# Replacements in a nanobody against UPF0225 protein YchJ

## The surface covered by the binder

The nanobody covers a mixed patch of UPF0225 protein YchJ, built from helices on one side and β-strands on the other. The patch has a greasy centre of aromatic and aliphatic side chains, ringed by acidic, basic and polar groups. The second and third complementarity-determining loops (CDR2 and CDR3) make most of the contact. Structures and outcomes alike were computed, and no experiment has confirmed any of them.

Target sequence: MSQPCPCGSADEYSLCCGRIVSGERVAPDPSHLMRSRYCAFVMKDADYLIKSWHPTCNAAAFRDDIIAGFANTRWLGLTIFEHTWSEAENTGYVSFIARFSEQGKNGAIIERSRFIKENGQWYYIDGTRPQLGRNDPCPCGSGKKFKKCCGQ

Starting nanobody sequence: QVQLQESGGGLVQAGESLRLSCAASGGTLSRYLMGWFRQAPGKEREFVASIVWSSGTSYAMDFVKGRFTISRDNSKNTLYLQMNSLKPEDTAVYYCAAREFFPFGSPRGYYDYWGQGTQVTVSS

Residues are numbered sequentially along each chain. In the starting model, CDR2 lies against the target's helical residues around Phe62 and Asp65. CDR3 reaches the greasy centre, formed by the target's Phe41, Phe96 and Ile109, and continues along its strands to Arg129. Each candidate below was built on the running best, which at first was the starting nanobody.

## Ser55→Val

Ser55, in CDR2, made a hydrogen bond to the target's Asp65. The replacement substituted a greasy side chain of similar size.

It was predicted to be strongly damaging, and the running best was kept. The complex could not be modelled with confidence, so there were no new contacts to read. A likely reason is that valine's side chain cannot hydrogen-bond to the acidic Asp65.

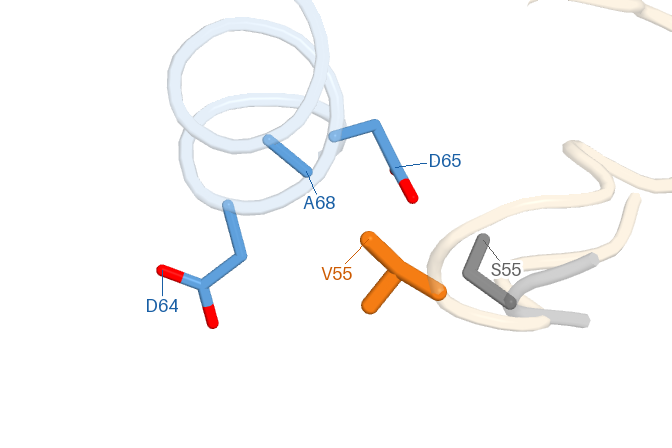
Close-up of Ser55→Val with the target's Asp64, Asp65 and Ala68; the old side chain is gray, the new one orange and the target blue. Each close-up shows one of several predicted models, with close polar atoms joined by dashes; the text goes by what most predictions agree on, which may be fewer bonds.

## Thr57→Ile with Tyr110→Arg

Thr57, in CDR2, touched the target's Phe62 and hydrogen-bonded to its Asp65. Tyr110, in CDR3, lay against the target's Glu111, Thr128 and Arg129, hydrogen-bonded to the backbone of Ile110, and shared a backbone-to-backbone hydrogen bond with Gly127.

Together the two replacements fell far behind in the prediction, leaving the running best unchanged. No reliable arrangement emerged for either new side chain. Isoleucine removes a hydroxyl near Asp65, while arginine brings positive charge towards Arg129; either could have contributed, and the pair cannot separate them.

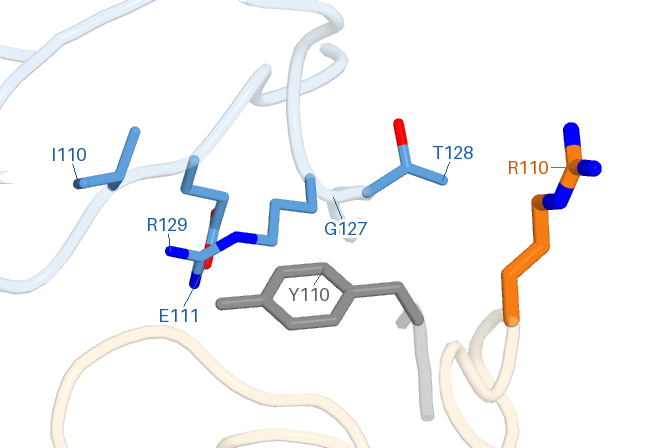
Close-up of Tyr110→Arg with the target's Ile110, Glu111, Gly127, Thr128 and Arg129.

## Val52→Ile with Thr57→Leu

Val52, in CDR2, rested on the target's Phe62 and Asp65. Its neighbour Thr57 met the same two residues, adding a hydrogen bond to Asp65.

Computed binding went down sharply, and the running best stood. Again the model gave no trustworthy placement. The loss of threonine's hydroxyl is a plausible cause, but the extra bulk at position 52 changed at the same time.

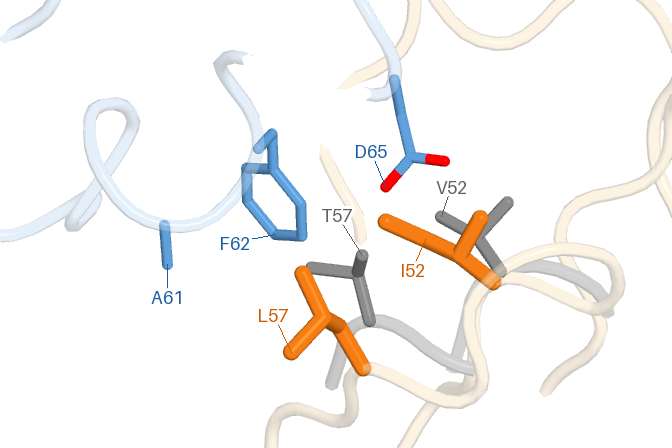
Close-up of Val52→Ile and Thr57→Leu with the target's Ala61, Phe62 and Asp65.

## Val52→Lys

This candidate changed Val52 alone, exchanging a compact greasy side chain on the target's Phe62 and Asp65 for a long, positively charged one.

The replacement was predicted to be tolerated, finishing level with the running best, which was retained. Lys52 kept its contact with Asp65 but lost the one with Phe62, and the binder's Tyr110 no longer touched the target's Glu111. Attraction between lysine and the acidic Asp65 may have offset the lost greasy contact.

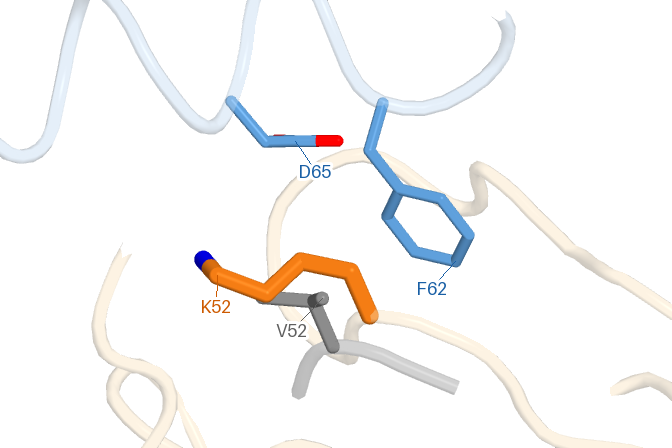
Close-up of Val52→Lys with the target's Phe62 and Asp65.

## Thr57→Phe

Here Thr57 changed by itself. Its contact with the target's Phe62 and hydrogen bond to Asp65 were put at stake by a large aromatic side chain.

The prediction was severely damaging, so the running best carried on. No dependable contacts were modelled for Phe57. Since phenylalanine cannot replace the hydrogen bond to Asp65, the loss of polarity is a reasonable inference, although its size may also matter.

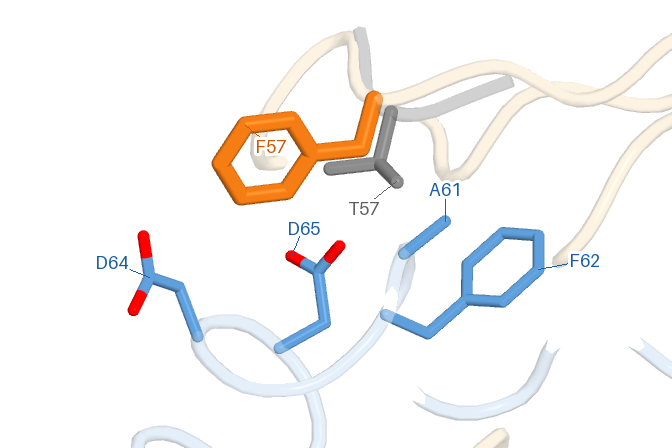
Close-up of Thr57→Phe with the target's Ala61, Phe62, Asp64 and Asp65.

## Ser55→Gln with Pro103→Tyr

Ser55 supplied its hydrogen bond to the target's Asp65, while Pro103, in CDR3, sat against the target's Phe41, Ile66 and Gly69.

The pair came out behind in the prediction and was not carried forward. Gln55 touched Asp65 without the hydrogen bond. Tyr103 kept all three of proline's contacts and hydrogen-bonded to the backbone of Gly69. Elsewhere, the binder's Tyr59 lost its hydrogen bond to the backbone of the target's Thr56 and its contacts with Cys57 and Asn58. These losses may outweigh the gain at position 103, but neither replacement can be blamed alone.

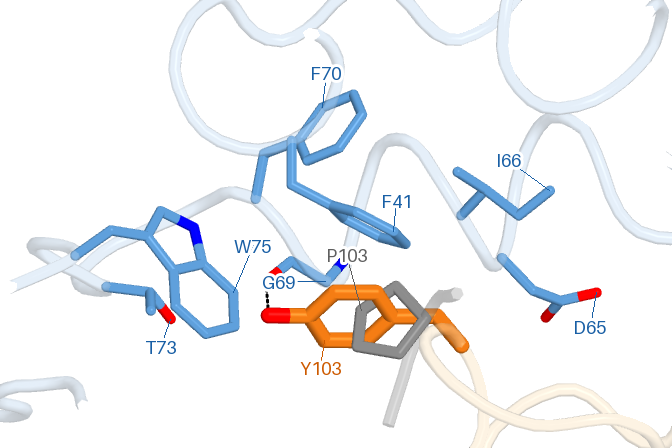
Close-up of Pro103→Tyr with the target's Phe41, Asp65, Ile66, Gly69, Phe70, Thr73 and Trp75.

## Tyr110→Thr

Tyr110 was replaced alone, by a much smaller polar residue. The tyrosine had spanned the target's Glu111, Thr128 and Arg129, with hydrogen bonds to the backbone of Ile110 and Gly127.

The change was predicted to be damaging, and the running best remained in place. Thr110 preserved the backbone pairing with Gly127, touched Thr128 and Arg129, and hydrogen-bonded to the backbone of both. It lost Ile110 and Glu111, and Tyr59 of the binder lost its hydrogen bond to the target's Thr56. The shorter side chain probably covers too little of the strand.

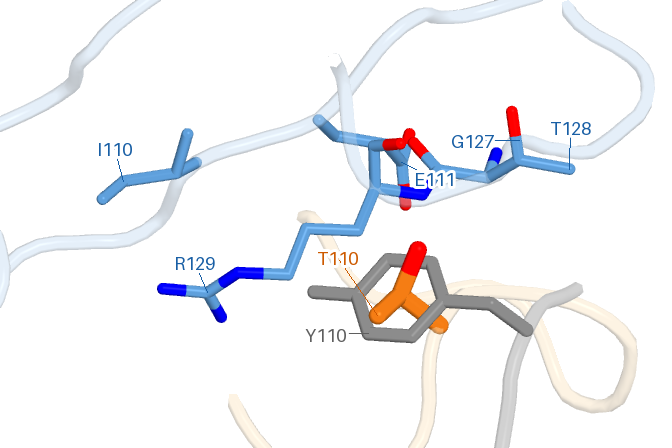
Close-up of Tyr110→Thr with the target's Ile110, Glu111, Gly127, Thr128 and Arg129.

## Phe101→Tyr with Phe104→Met

Both residues belong to CDR3. Phe101 rested on the target's Asp65; Phe104 entered the greasy centre, touching Met34, Phe41, Phe96 and Ile109.

This pair was predicted to be advantageous and became the new running best. Tyr101 still met Asp65. Met104 gave up Met34 but reached Tyr38, Trp75 and Ala98 while keeping Phe41, Phe96 and Ile109. A flexible, greasy methionine may fit among these side chains better than a rigid ring, though the contribution of Tyr101 was not isolated.

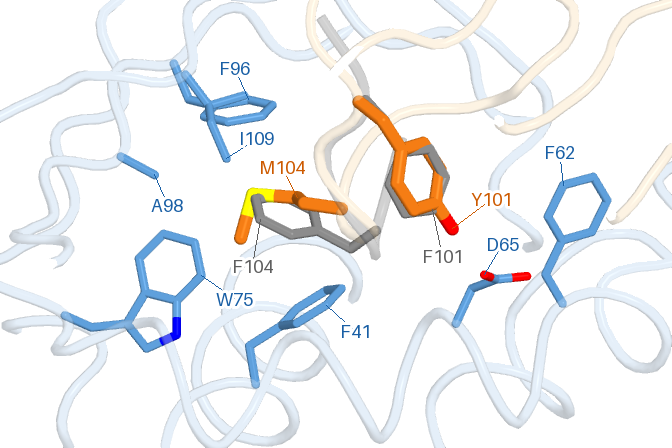
Close-up of Phe101→Tyr and Phe104→Met with the target's Phe41, Phe62, Asp65, Trp75, Phe96, Ala98 and Ile109.

## Tyr110→Glu

In the new running best, Tyr110 touched the target's Thr128 and Arg129 and kept its backbone pairing with Gly127. Glutamate replaced the aromatic ring with a negative charge.

Computed binding stayed essentially level, and tyrosine was retained. Glu110 kept both side-chain contacts and hydrogen-bonded to the backbone of Arg129, but the pairing with Gly127 disappeared. Its charge should suit the neighbouring positive Arg129, which may compensate for the lost ring.

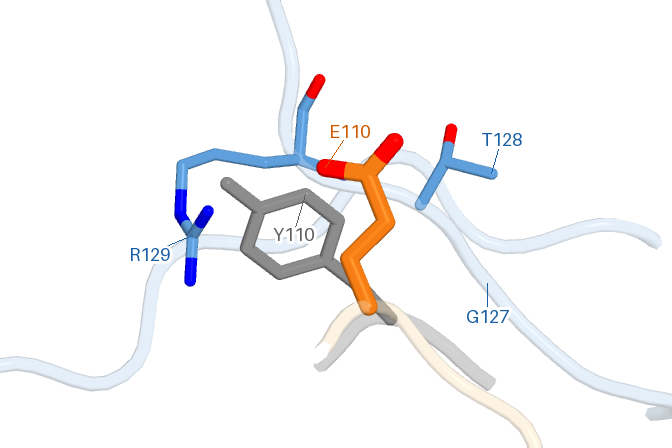
Close-up of Tyr110→Glu with the target's Gly127, Thr128 and Arg129.

## Tyr101→Arg

Tyr101 contributed a contact with the target's Asp65. Arginine offered a longer side chain and a positive charge.

The candidate came out behind, so Tyr101 stayed. Arg101 turned to other partners: a salt bridge with Glu102, a hydrogen bond to Thr73, and contacts with Phe100 and Ile109. The binder's Phe102 exchanged Phe100 and Ile109 for Phe62 and Asp65, while Met104 lost Tyr38. The new polar bonds evidently did not repay this rearrangement in the model.

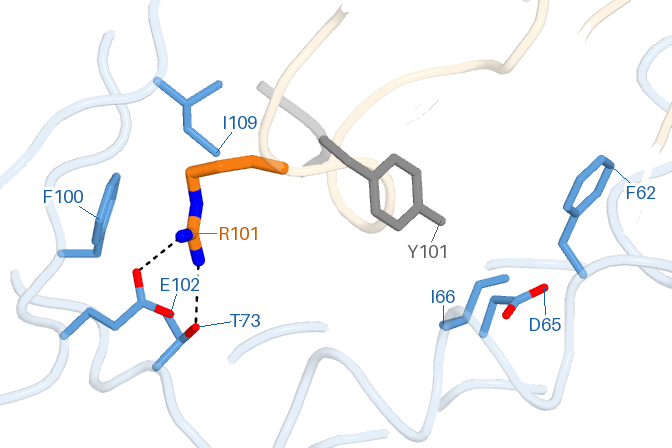
Close-up of Tyr101→Arg with the target's Phe62, Asp65, Ile66, Thr73, Phe100, Glu102 and Ile109.

## Phe102→His

Phe102, also in CDR3, lay against the target's Phe100 and Ile109. Histidine is a smaller, more polar aromatic residue.

It came out ahead in the prediction and was carried forward as the running best. His102 kept Ile109 and exchanged Phe100 for Trp75. The number of partners did not grow, so the contacts alone do not explain the gain; a smaller ring may simply be easier to accommodate.

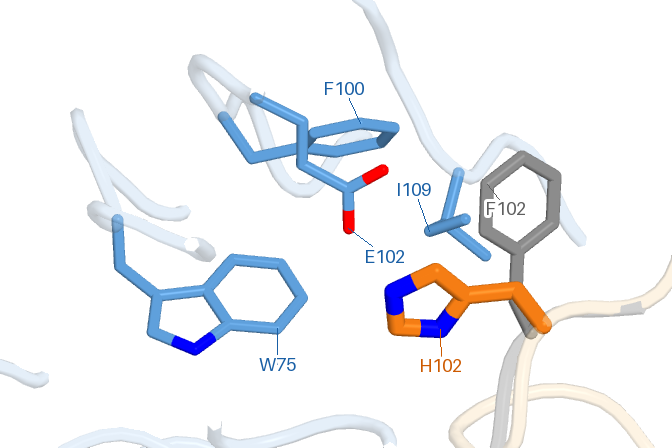
Close-up of Phe102→His with the target's Trp75, Phe100, Glu102 and Ile109.

## Gly105→Leu

Gly105, near the tip of CDR3, had only marginal contact with the target's Trp53, Glu111 and Tyr124. Leucine added a greasy side chain where there had been none.

Computed binding went up, making this the new running best. Leu105 settled against Ile109 and Glu111. The likely gain is greasy contact with Ile109, which glycine could not provide.

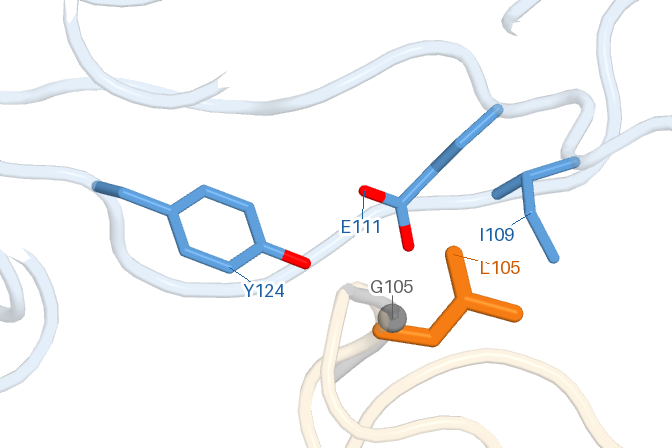
Close-up of Gly105→Leu with the target's Ile109, Glu111 and Tyr124.

## Tyr59→His

Tyr59, in CDR2, touched the target's Cys57, Asn58 and Phe62 and hydrogen-bonded to the backbone of Thr56.

Histidine was predicted to be tolerated, without improving on the running best, which continued unchanged. His59 kept Cys57 and Phe62 but lost Asn58 and the hydrogen bond. The binder's Arg108 also lost a salt bridge with the target's Asp126. Contact with Phe62 may be enough to hold this position.

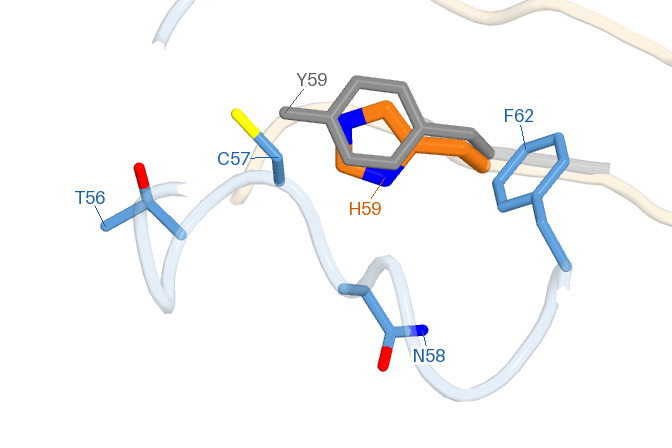
Close-up of Tyr59→His with the target's Thr56, Cys57, Asn58 and Phe62.

## Tyr59→Pro with Met104→Leu

Tyr59 retained the contacts just described. Met104 filled the greasy centre, meeting the target's Phe41, Trp75, Phe96, Ala98 and Ile109.

Together these replacements were predicted to be damaging and were set aside. Pro59 touched Asn58, Ala61 and Phe62. Leu104 lost every listed greasy contact, leaving a hydrogen bond from its backbone to the target's Arg37. The binder's Arg31 gained a salt bridge with Glu102, while Arg108 lost its bridge to Asp126 and moved away from the like-charged Arg114. The emptied greasy centre is the likeliest problem, but proline's share is unknown.

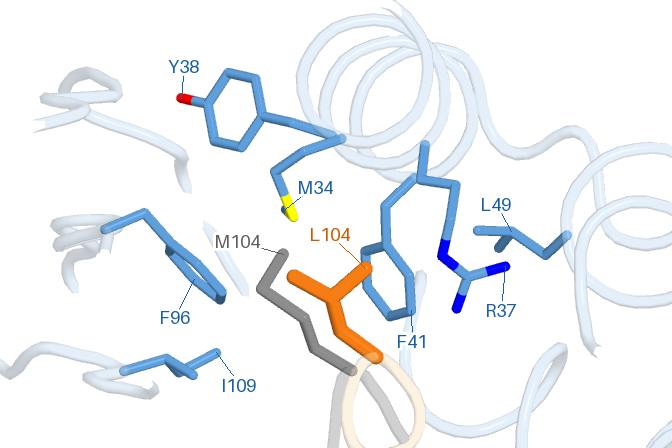
Close-up of Met104→Leu with the target's Met34, Arg37, Tyr38, Phe41, Leu49, Phe96 and Ile109.

## Tyr59→Thr

Threonine replaced Tyr59 alone, removing the ring that had spanned the target's Cys57, Asn58 and Phe62.

The outcome was level with the running best, and tyrosine was kept. Thr59 touched only Phe62. The binder's Val52 lost Asp65, and Arg108 exchanged its salt bridge with Asp126 for contact with Ile125. The model appears to demand little of position 59 beyond some contact with Phe62.

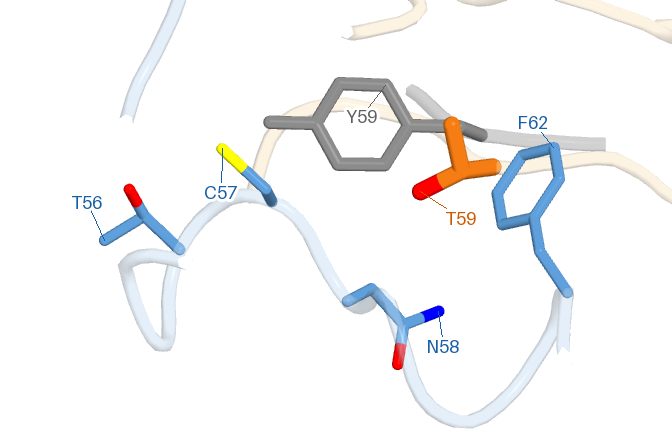
Close-up of Tyr59→Thr with the target's Thr56, Cys57, Asn58 and Phe62.

## Tyr59→Phe with Gly109→Ser

Phenylalanine removed only the hydroxyl of Tyr59, which had hydrogen-bonded to the backbone of the target's Thr56. Gly109, in CDR3, had brushed the target's Asp126 and Gly127.

The pair was tolerated, with no meaningful change, and the running best was retained. Phe59 touched Thr56, Cys57, Asn58 and Phe62. Ser109 hydrogen-bonded to Glu111 and to the backbone of Gly127, which it also touched. These added bonds may have balanced the lost one, though the paired design cannot show this.

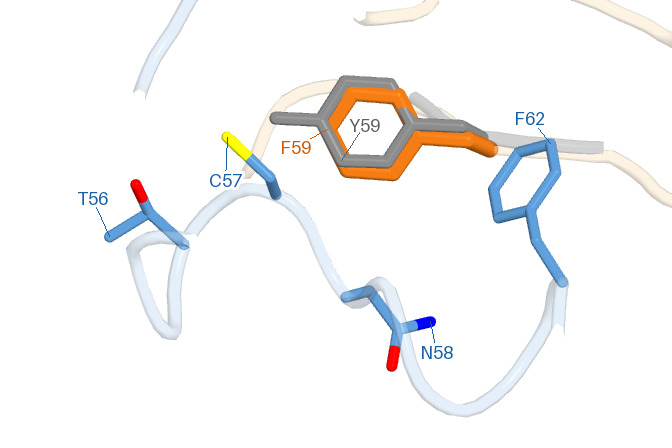
Close-up of Tyr59→Phe with the target's Thr56, Cys57, Asn58 and Phe62.

## The overall best

The overall best was the candidate completed by Gly105→Leu. It carries Tyr101, His102, Met104 and Leu105, and was predicted to be far better than the starting nanobody.

Final nanobody sequence: QVQLQESGGGLVQAGESLRLSCAASGGTLSRYLMGWFRQAPGKEREFVASIVWSSGTSYAMDFVKGRFTISRDNSKNTLYLQMNSLKPEDTAVYYCAAREYHPMLSPRGYYDYWGQGTQVTVSS

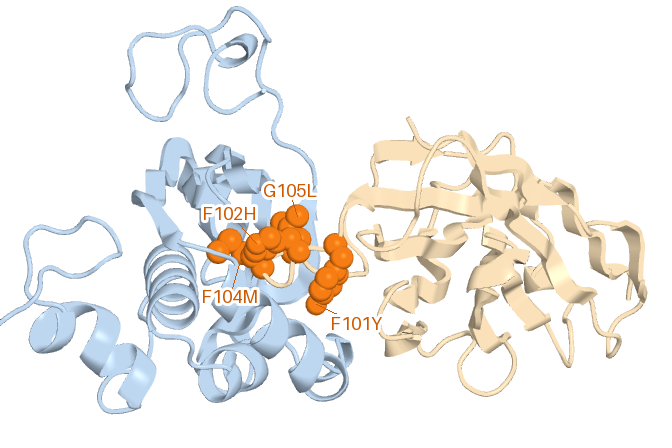
The whole final complex, with the target pale blue, the binder pale orange and the side chains that differ from the start shown as orange spheres.

## What this target wants from a binder

The predictions favor a greasy CDR3 centre flanked by polar anchors. Position 104 should carry a flexible, greasy side chain that reaches the target's Phe41, Trp75, Phe96, Ala98 and Ile109. Methionine served well there; leucine lost those contacts, though only in a damaging pair. Leucine at 105 adds greasy contact with Ile109, and histidine at 102 is preferred to phenylalanine. At 101, tyrosine is favored over arginine, but its advantage over phenylalanine was never isolated.

In CDR2, small hydroxyl-bearing residues at 55 and 57 suit the target's Asp65. Valine at 55 and phenylalanine at 57 were each strongly damaging alone, and the paired results agree with avoiding purely greasy replacements at 57. Position 52 accepts valine or lysine, while isoleucine remains unresolved. Position 59 is permissive: histidine and threonine each held level, so neither the tyrosine ring nor its hydrogen bond appears essential.

At 110, a side chain long enough to cover the target's Thr128 and Arg129 is preferred. Tyrosine and glutamate performed alike, threonine was worse, and arginine is a doubtful choice seen only in a failed pair. Proline at 103 has no proven superior, since tyrosine was tried only alongside another change. Overall, the predictions favor filling the greasy centre while leaving the Asp65 hydrogen bonds intact.